Student: The target is a Nudix hydrolase domain-containing protein from Streptomyces.

Target sequence: MSSVVRVGVQAVVRSDDGVLLGLRKNTFGEGTWGLPGGHLEIGETIFEAATRELMEEVGIRPLGLRVACVTDPQPEANHHMQIGVEVLGYEGRITVREPDRCAGWRFFPLDALPEALFVGSVTVLDSVRAGSLHLNRAVSTATWGA

Starting binder sequence: SDEKDQVKYYDKNGKVISKLAVEGNSLVKYEKVGDKYEKIYEIPFDPEDEMDLTIIRSLRSLFKLLN

A model of the two together, with the target as the first chain:
Amino acid sequence: MSSVVRVGVQAVVRSDDGVLLGLRKNTFGEGTWGLPGGHLEIGETIFEAATRELMEEVGIRPLGLRVACVTDPQPEANHHMQIGVEVLGYEGRITVREPDRCAGWRFFPLDALPEALFVGSVTVLDSVRAGSLHLNRAVSTATWGA
Amino acid sequence: SDEKDQVKYYDKNGKVISKLAVEGNSLVKYEKVGDKYEKIYEIPFDPEDEMDLTIIRSLRSLFKLLN
Repeated sequence: MSSVVRVGVQAVVRSDDGVLLGLRKNTFGEGTWGLPGGHLEIGETIFEAATRELMEEVGIRPLGLRVACVTDPQPEANHHMQIGVEVLGYEGRITVREPDRCAGWRFFPLDALPEALFVGSVTVLDSVRAGSLHLNRAVSTATWGA
Repeated sequence: SDEKDQVKYYDKNGKVISKLAVEGNSLVKYEKVGDKYEKIYEIPFDPEDEMDLTIIRSLRSLFKLLN
């Protein structure tokens, strides 16, 4: 059995210096900067998945979470649905916990995001730059649906 | 329709342009055309598949939080 829809979480960790992105390596989207995240696993809520990924990849435990973005699945392209989750504070130090898959974590100002963004994070980052909860923008739906 | 099982998408002027809903065991996308919603696609879930069941439950819980 395989699911027609795949659900991923993308965690938004912010600071005065911007949003936390990691340089992806040895994985889909290698060479692009993406949010911490991964796929929903059997039995998890969205918030449980975001918490697990943050601990596994970044070494931090969120103190609170809020939904930032719900994207559409794209039946024609890959059927991934990305859920952006804003982190409302955290404990721990940001570290590279999976060095085989991430070359480093850096904060980027929202008005100076890197050119090479991970496709799975783009819509979530667009929502964050808009400064409010946007479940989808018409522009974002059209661009990633092509 | 039940706002707790759906999320709406808005243009920059605050007008609804589309929605995504969990209806039964399906994920359904609608576009707003005039005053009516037109179904764009429907993706069925298998409620006996553990991963599909996880997705249905997680999306319903998530949509409830958003409404």

Tutor: All structures and outcomes here are computed predictions, with no experimental check behind them.

Student: The first round edits the binder from D to P at position 49 and S to H at position 58. What happens?

Tutor: Predicted affinity is far lower, and the binder can't be placed reliably. Originally, its loop residue D49 touches target M1, and its helix residue S58 hydrogen-bonds to the backbone of target E44. Proline may constrain the loop, or histidine's ring may fit poorly.

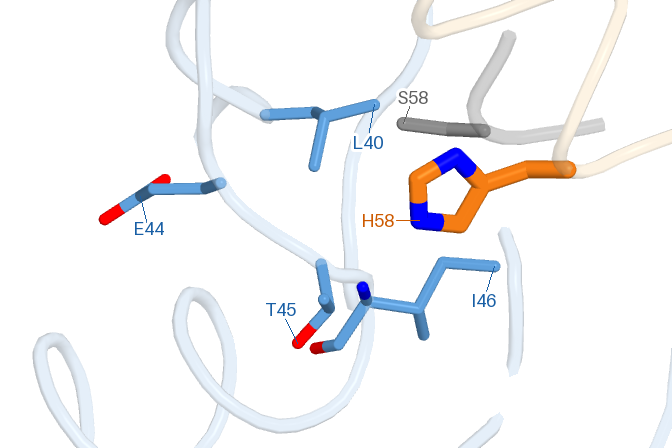
S to H at position 58 near target L40, E44, T45 and I46, with the old side chain gray, the new one orange and target residues blue. In every panel, a dashed line is a polar contact in that particular model; a bond that most other predictions lack is treated as absent in the text.

Student: What about I to V at position 43, D to V at position 49 and M to W at position 51?

Tutor: That comes out behind in the prediction, and the binder sits differently. Binder I43 leaves target V4, V5 and P73, D49 leaves M1, and M51 leaves L40, E41 and I42. Their replacements all reach target L88, with V49 and W51 also meeting G64 and its neighbors. This alternative patch seems a poorer match.

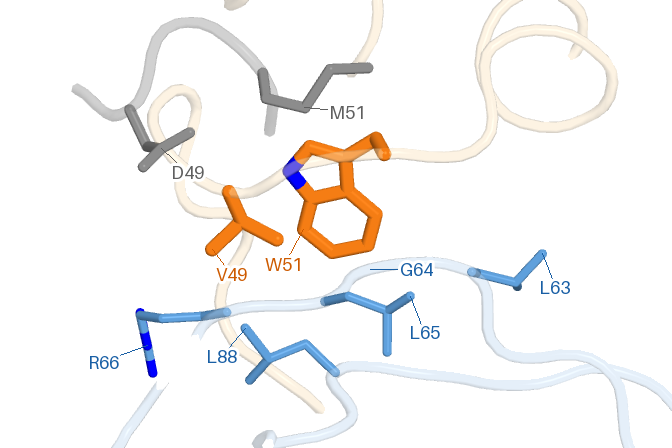
M to W at position 51 and D to V at position 49, with target L63, G64, L65, R66 and L88.

Student: And M to P at position 51 with D to L at position 52?

Tutor: The pair is predicted to destabilize the complex severely, leaving no dependable placement. Proline gives up the long side chain that lies against target L40, E41 and I42, while leucine can't reproduce binder D52's hydrogen bond to target S3.

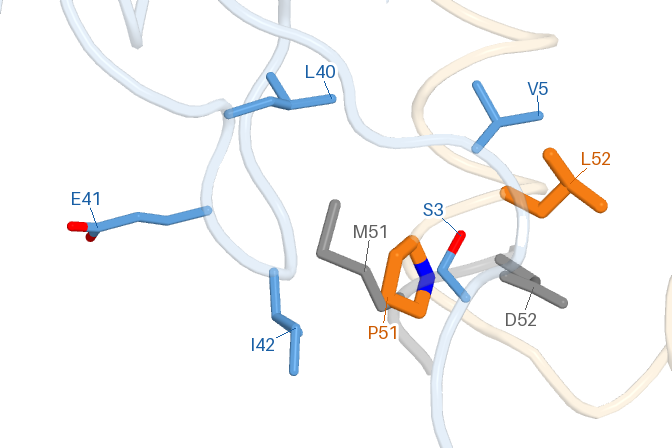
M to P at position 51 and D to L at position 52, with target S3, V5, L40, E41 and I42.

Student: Next is Y to H at position 9 with L to Y at position 65.

Tutor: This is expected to be a much weaker binder, with an uncertain position. Binder Y9, on the first strand, hydrogen-bonds to the backbone of target V70, which the shorter histidine may not reach. Binder L65 meets target F47, where tyrosine adds bulk and polarity.

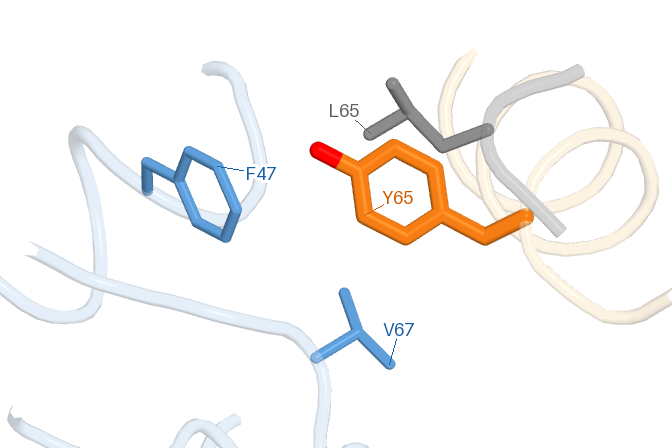
L to Y at position 65, with target F47 and V67.

Student: Suppose Y to H at position 9 comes with M to V at position 51 and D to N at position 52?

Tutor: It falls far behind in the prediction, with no convincing complex. Besides risking the bond to target V70, it shortens the side chain facing target I42 and removes the charge beside target S3. Histidine recurs, but always with other edits.

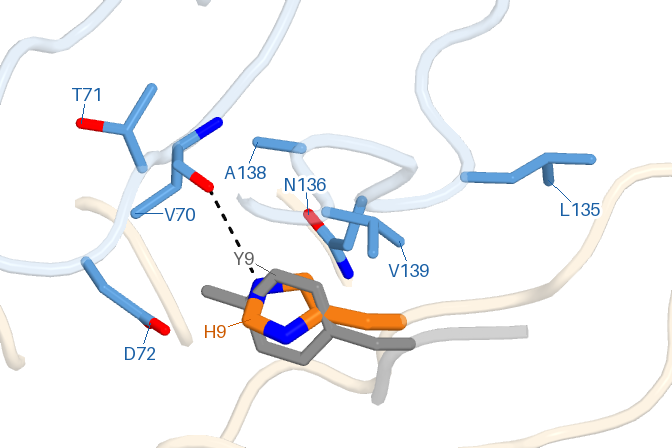
Y to H at position 9, with target V70, T71, D72, L135 and N136.

Student: How about Y to W at position 9 and E to F at position 50?

Tutor: These are predicted to weaken binding sharply, and the docking is unresolved. Tryptophan keeps an aromatic ring but lacks tyrosine's hydroxyl, the likely partner for target V70. Phenylalanine might suit target I42, which binder E50 touches, but any benefit is hidden.

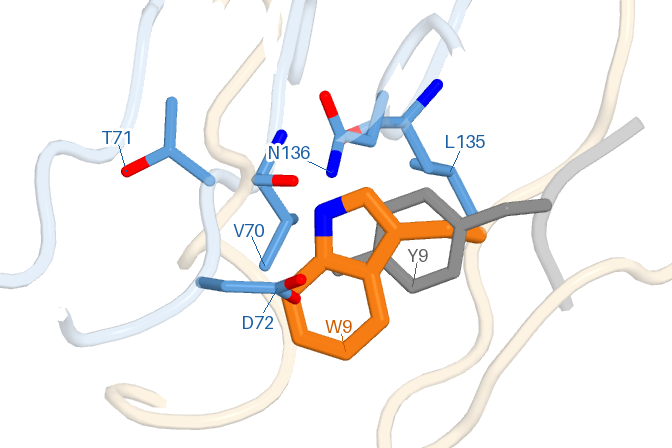
Y to W at position 9, with target V70, T71, D72, L135 and N136.

Student: What comes of V to H at position 7, L to V at position 20 and F to L at position 45?

Tutor: Predicted affinity is much lower, without a trustworthy arrangement. Binder V7 only grazes target L135, L20 brushes M81 and T71 through P73, and F45 rests against V5. A polar histidine or reduced nonpolar bulk could matter, but these contacts don't single out a cause.

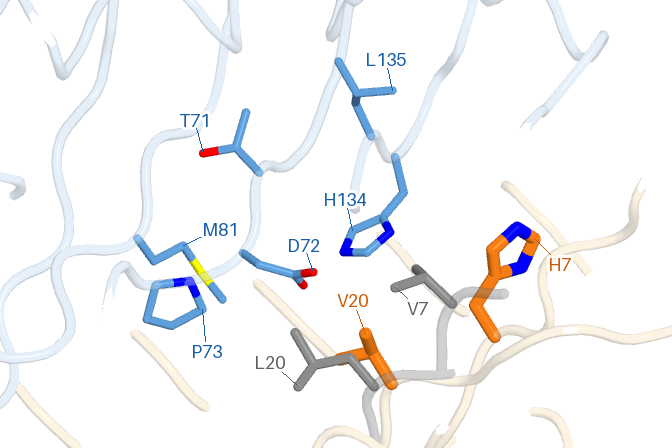
L to V at position 20 and V to H at position 7, with target T71, D72, P73, M81, H134 and L135.

Student: And Y to W at position 9 with L to E at position 66?

Tutor: The variant is expected to be a far weaker binder and finds no clear seat. The hydroxyl at binder position 9 goes again. Binder L66 lies against target V67 and L135, nonpolar neighbors that would probably accommodate a negative charge poorly.

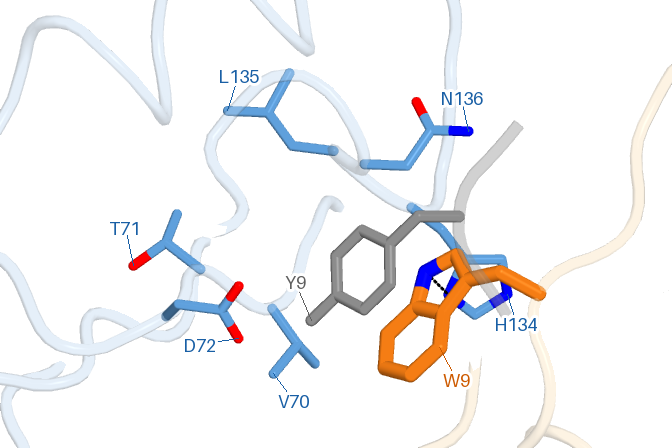
Y to W at position 9, with target V70, T71, D72, L135 and N136.

Student: Now L to K at position 27, F to S at position 63 and L to I at position 65?

Tutor: Together they are predicted to destabilize the complex greatly, leaving its geometry unknown. Binder L27 contacts target P73, F63 skims V70, and L65 meets F47. Lysine and serine make nonpolar positions polar, which plausibly costs more than reshaping a leucine.

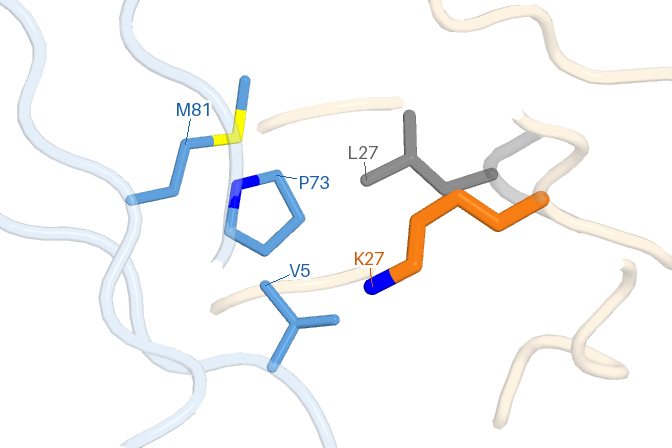
L to K at position 27, with target V5, P73 and M81.

Student: What if D to P at position 49 and S to H at position 58 are joined by T to S at position 54?

Tutor: Like the pair alone, this comes out far behind in the prediction, with no credible placement. Binder T54 touches target L40, I42 and G43 and hydrogen-bonds to G43's backbone. Serine keeps the hydroxyl and loses a methyl, but its own effect is masked.

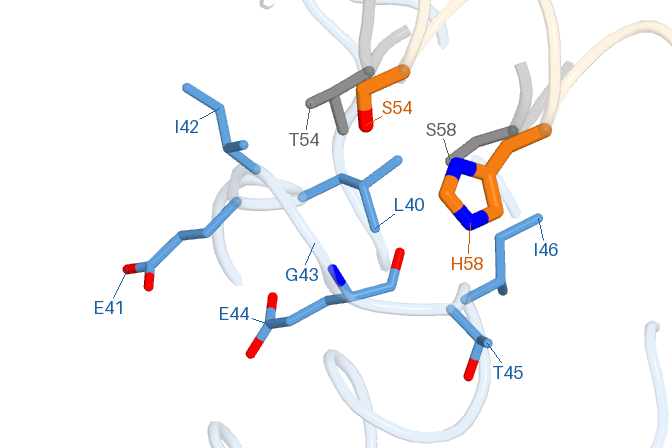
T to S at position 54 and S to H at position 58, with target L40 through I46.

Student: Then D to E at position 49 and L to H at position 59?

Tutor: Predicted affinity is far lower, and the binder's location is unclear. Glutamate preserves the charge near target M1. Histidine looks more disruptive, because it puts a polar ring where binder L59 meets the greasy side chain of target M81.

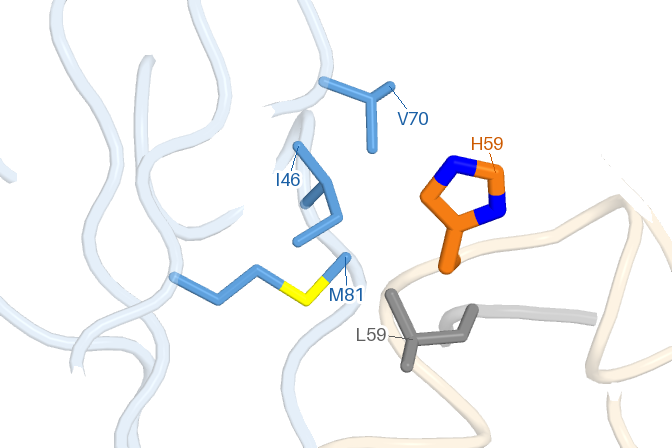
L to H at position 59, with target I46, V70 and M81.

Student: What about V to I at position 7, K to I at position 29 and Y to M at position 41?

Tutor: They are predicted to weaken binding greatly, and no reliable complex emerges. The first is a mild edit near target L135. The others remove the groups behind binder K29's salt bridge to target D72 and Y41's hydrogen bond to the backbone of target P73, possibly loosening the binder's sheet from that loop.

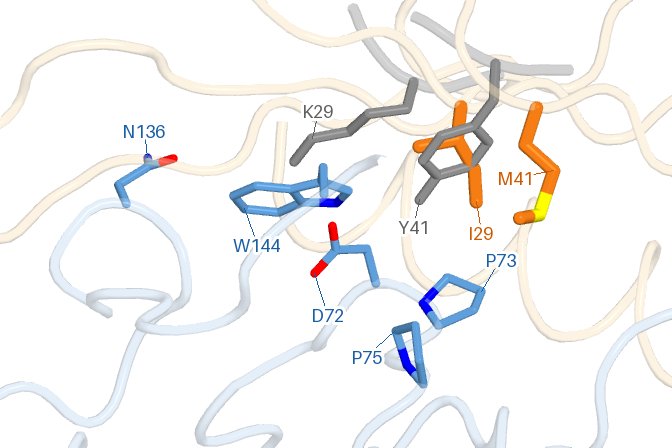
K to I at position 29 and Y to M at position 41, with target D72, P73, P75, N136 and W144.

Student: And I to V at position 17, F to Y at position 45 and E to Q at position 50?

Tutor: This is expected to be a much weaker binder, with no settled orientation. Binder I17 has no lasting target contact, F45 touches target V5, and E50 touches target I42. The added hydroxyl may be unwelcome beside V5, but the contacts hardly explain so large a drop.

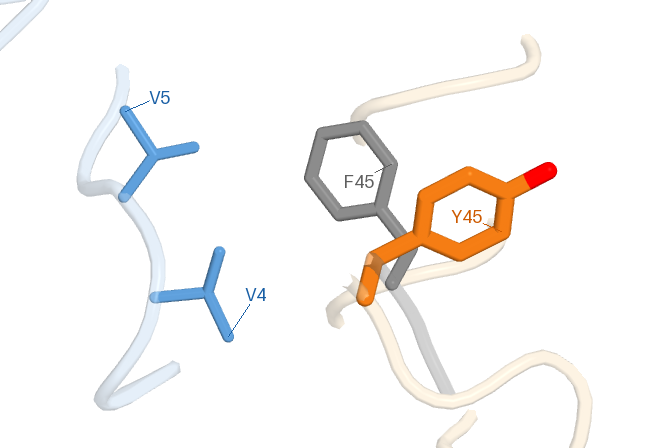
F to Y at position 45, with target V4 and V5.

Student: How do Y to R at position 10 and F to L at position 45 fare?

Tutor: They come out ahead in the prediction and carry forward into the best design so far. Binder Y10 grazed target N136, while R10 makes no consistent contact. L45 keeps the nonpolar contact with target V5. Binder L27 moves from target P73 to V5, I43 gains P75, and K29 hydrogen-bonds to N136, although S58 loses its bond to E44. Leucine may let the sheet settle better, but it also appeared in the seventh round's much poorer variant, so I can't credit it alone.

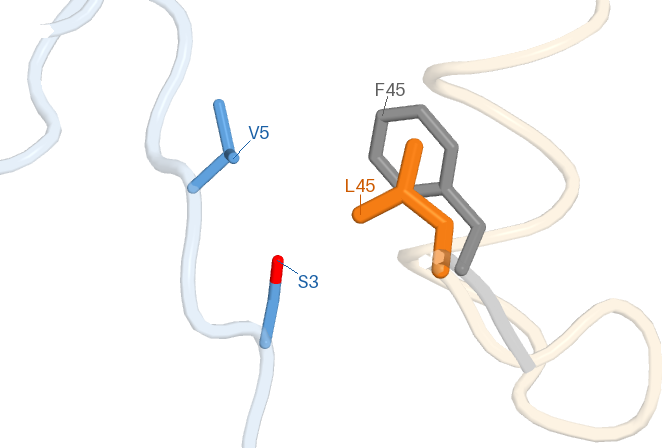
F to L at position 45, with target S3 and V5.

Student: From that design, what do D to E at position 52 and L to F at position 66 do?

Tutor: Predicted affinity is lower. Binder E52 loses aspartate's hydrogen bond to target S3 and only brushes S2. F66 keeps target V67 but trades L133 for V70. Binder S58 regains its bond, yet L27 leaves target V5 and K29 loses N136. The larger side chains may undo the previous adjustment.

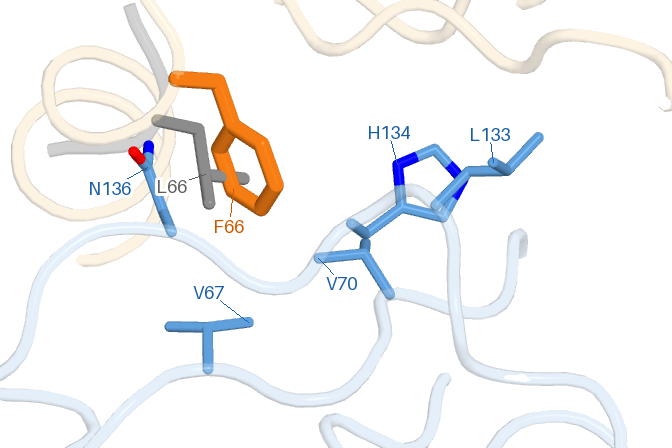
L to F at position 66, with target V67, V70, L133, H134 and N136.

Student: Next come Y to R at position 41 and T to A at position 54.

Tutor: These are predicted to destabilize the complex badly, leaving no firm placement. Arginine removes the ring lying against target P73 and P75, and alanine removes the hydroxyl that likely bonds to target G43. The binder's sheet and helix may each lose an anchor.

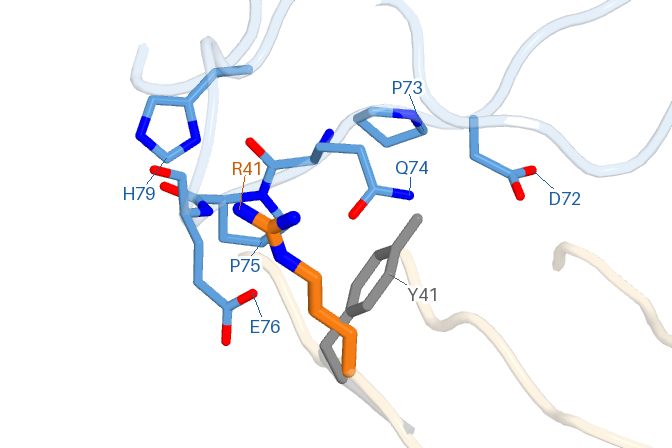
Y to R at position 41, with target D72 through E76 and H79.

Student: And K to A at position 29 with L to N at position 59?

Tutor: That lands far behind the best design so far in the prediction, with the docking in doubt. Alanine can't keep lysine's bonds to target D72 and N136. Asparagine, like histidine earlier, brings polarity to target M81. Either could be responsible.

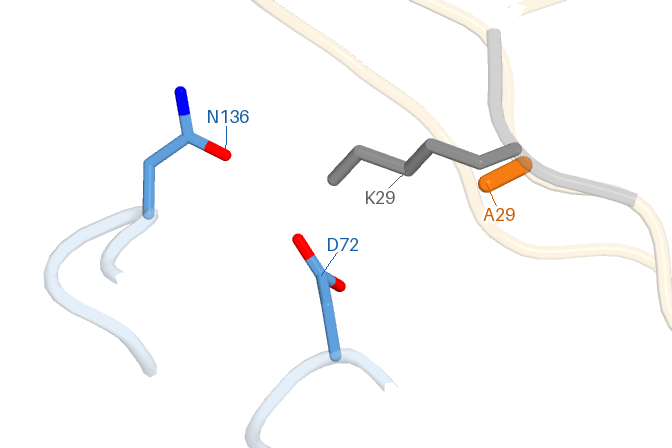
K to A at position 29, with target D72 and N136.

Student: What about S to Q at position 58 and L to A at position 62?

Tutor: They are predicted to strengthen binding, and both are kept. Binder S58 only skimmed target L40, E44, T45 and I46, whereas Q58 fits against them and hydrogen-bonds to I46's backbone. A62 retains just a light touch on leucine's partners, target I46, V67 and I83. The binder shifts, with Y41 gaining target H79, F63 gaining V70 and L65 gaining V67, while K29 loses close contact with D72. Alanine may make room for a flexible glutamine, though neither edit appears alone.

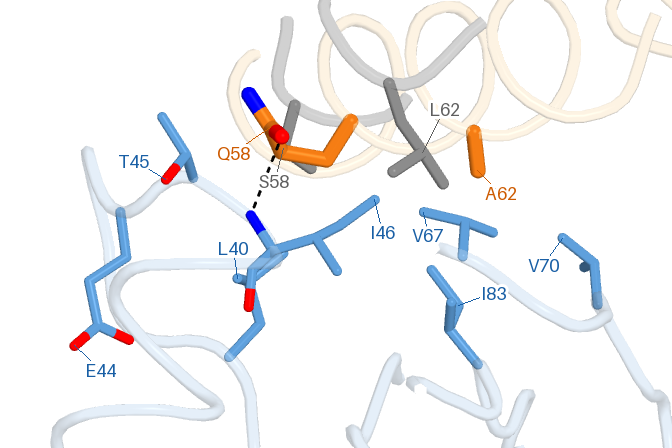
S to Q at position 58 and L to A at position 62, with target L40, E44, T45, I46, V67, V70 and I83.

Student: And V to L at position 7, V to I at position 22 and D to N at position 46?

Tutor: This is expected to be a stronger binder, so these edits stay too. Binder V7 only grazed target V70, while the longer L7 rests against it. The binder shifts again, and its F63 loses that contact. Binder positions 22 and 46 have no persistent target contact before or after. Leucine's reach is the visible explanation, but the others could help indirectly.

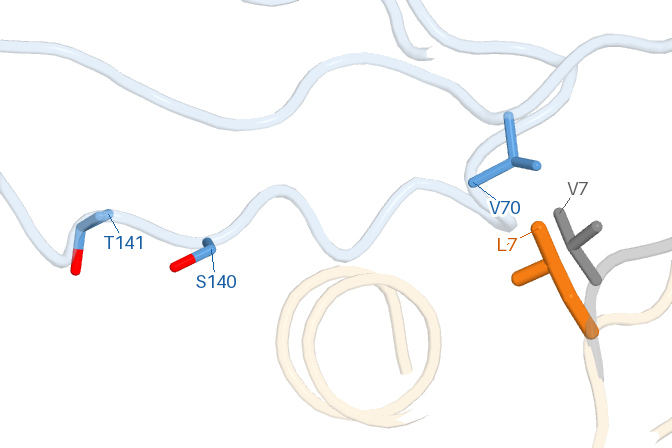
V to L at position 7, with target V70, S140 and T141.

Student: Which design is best overall?

Tutor: That one, with a confidently modelled interface and far higher predicted affinity than the start. Its sequence is: SDEKDQLKYRDKNGKVISKLAIEGNSLVKYEKVGDKYEKIYEIPLNPEDEMDLTIIRQLRSAFKLLN

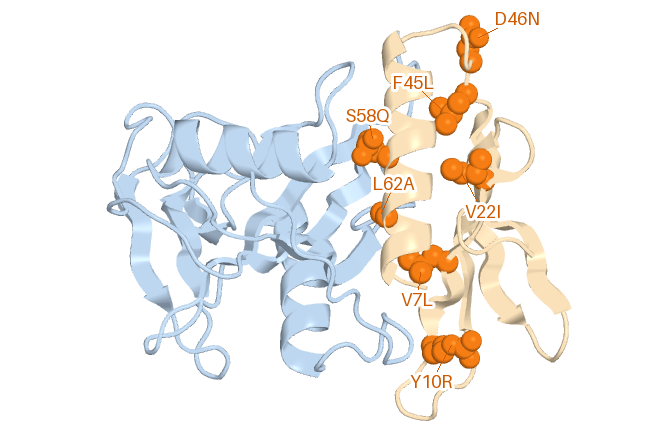
The final complex, with the target pale blue, the binder pale orange and side chains that differ from the start as orange spheres.

Student: So what does this target want from a binder?

Tutor: The predictions favor nonpolar contacts backed by hydrogen bonds to the target's backbone. On the binder's sheet and adjoining loop, L27, I43 and L45 cover target V5, L7 meets V70, and L20 meets M81. Tyrosines suit binder positions 9 and 41, bonding to target V70 and D72.

Along the binder's helix, E50 and M51 lie against target I42, I55 covers V5 and V7, and L65 and L66 meet V67. Binder T54 and Q58 supply polar groups for the backbones of target G43 and I46, with a small alanine at binder position 62. Binder D49 and D52 contact the target's N-terminus.

The predictions disfavor variants with proline at binder positions 49 or 51, polar or charged residues at 27, 59 or 66, or replacements for Y9, K29, Y41 or T54. Since every round combines edits, each single-position preference remains an inference.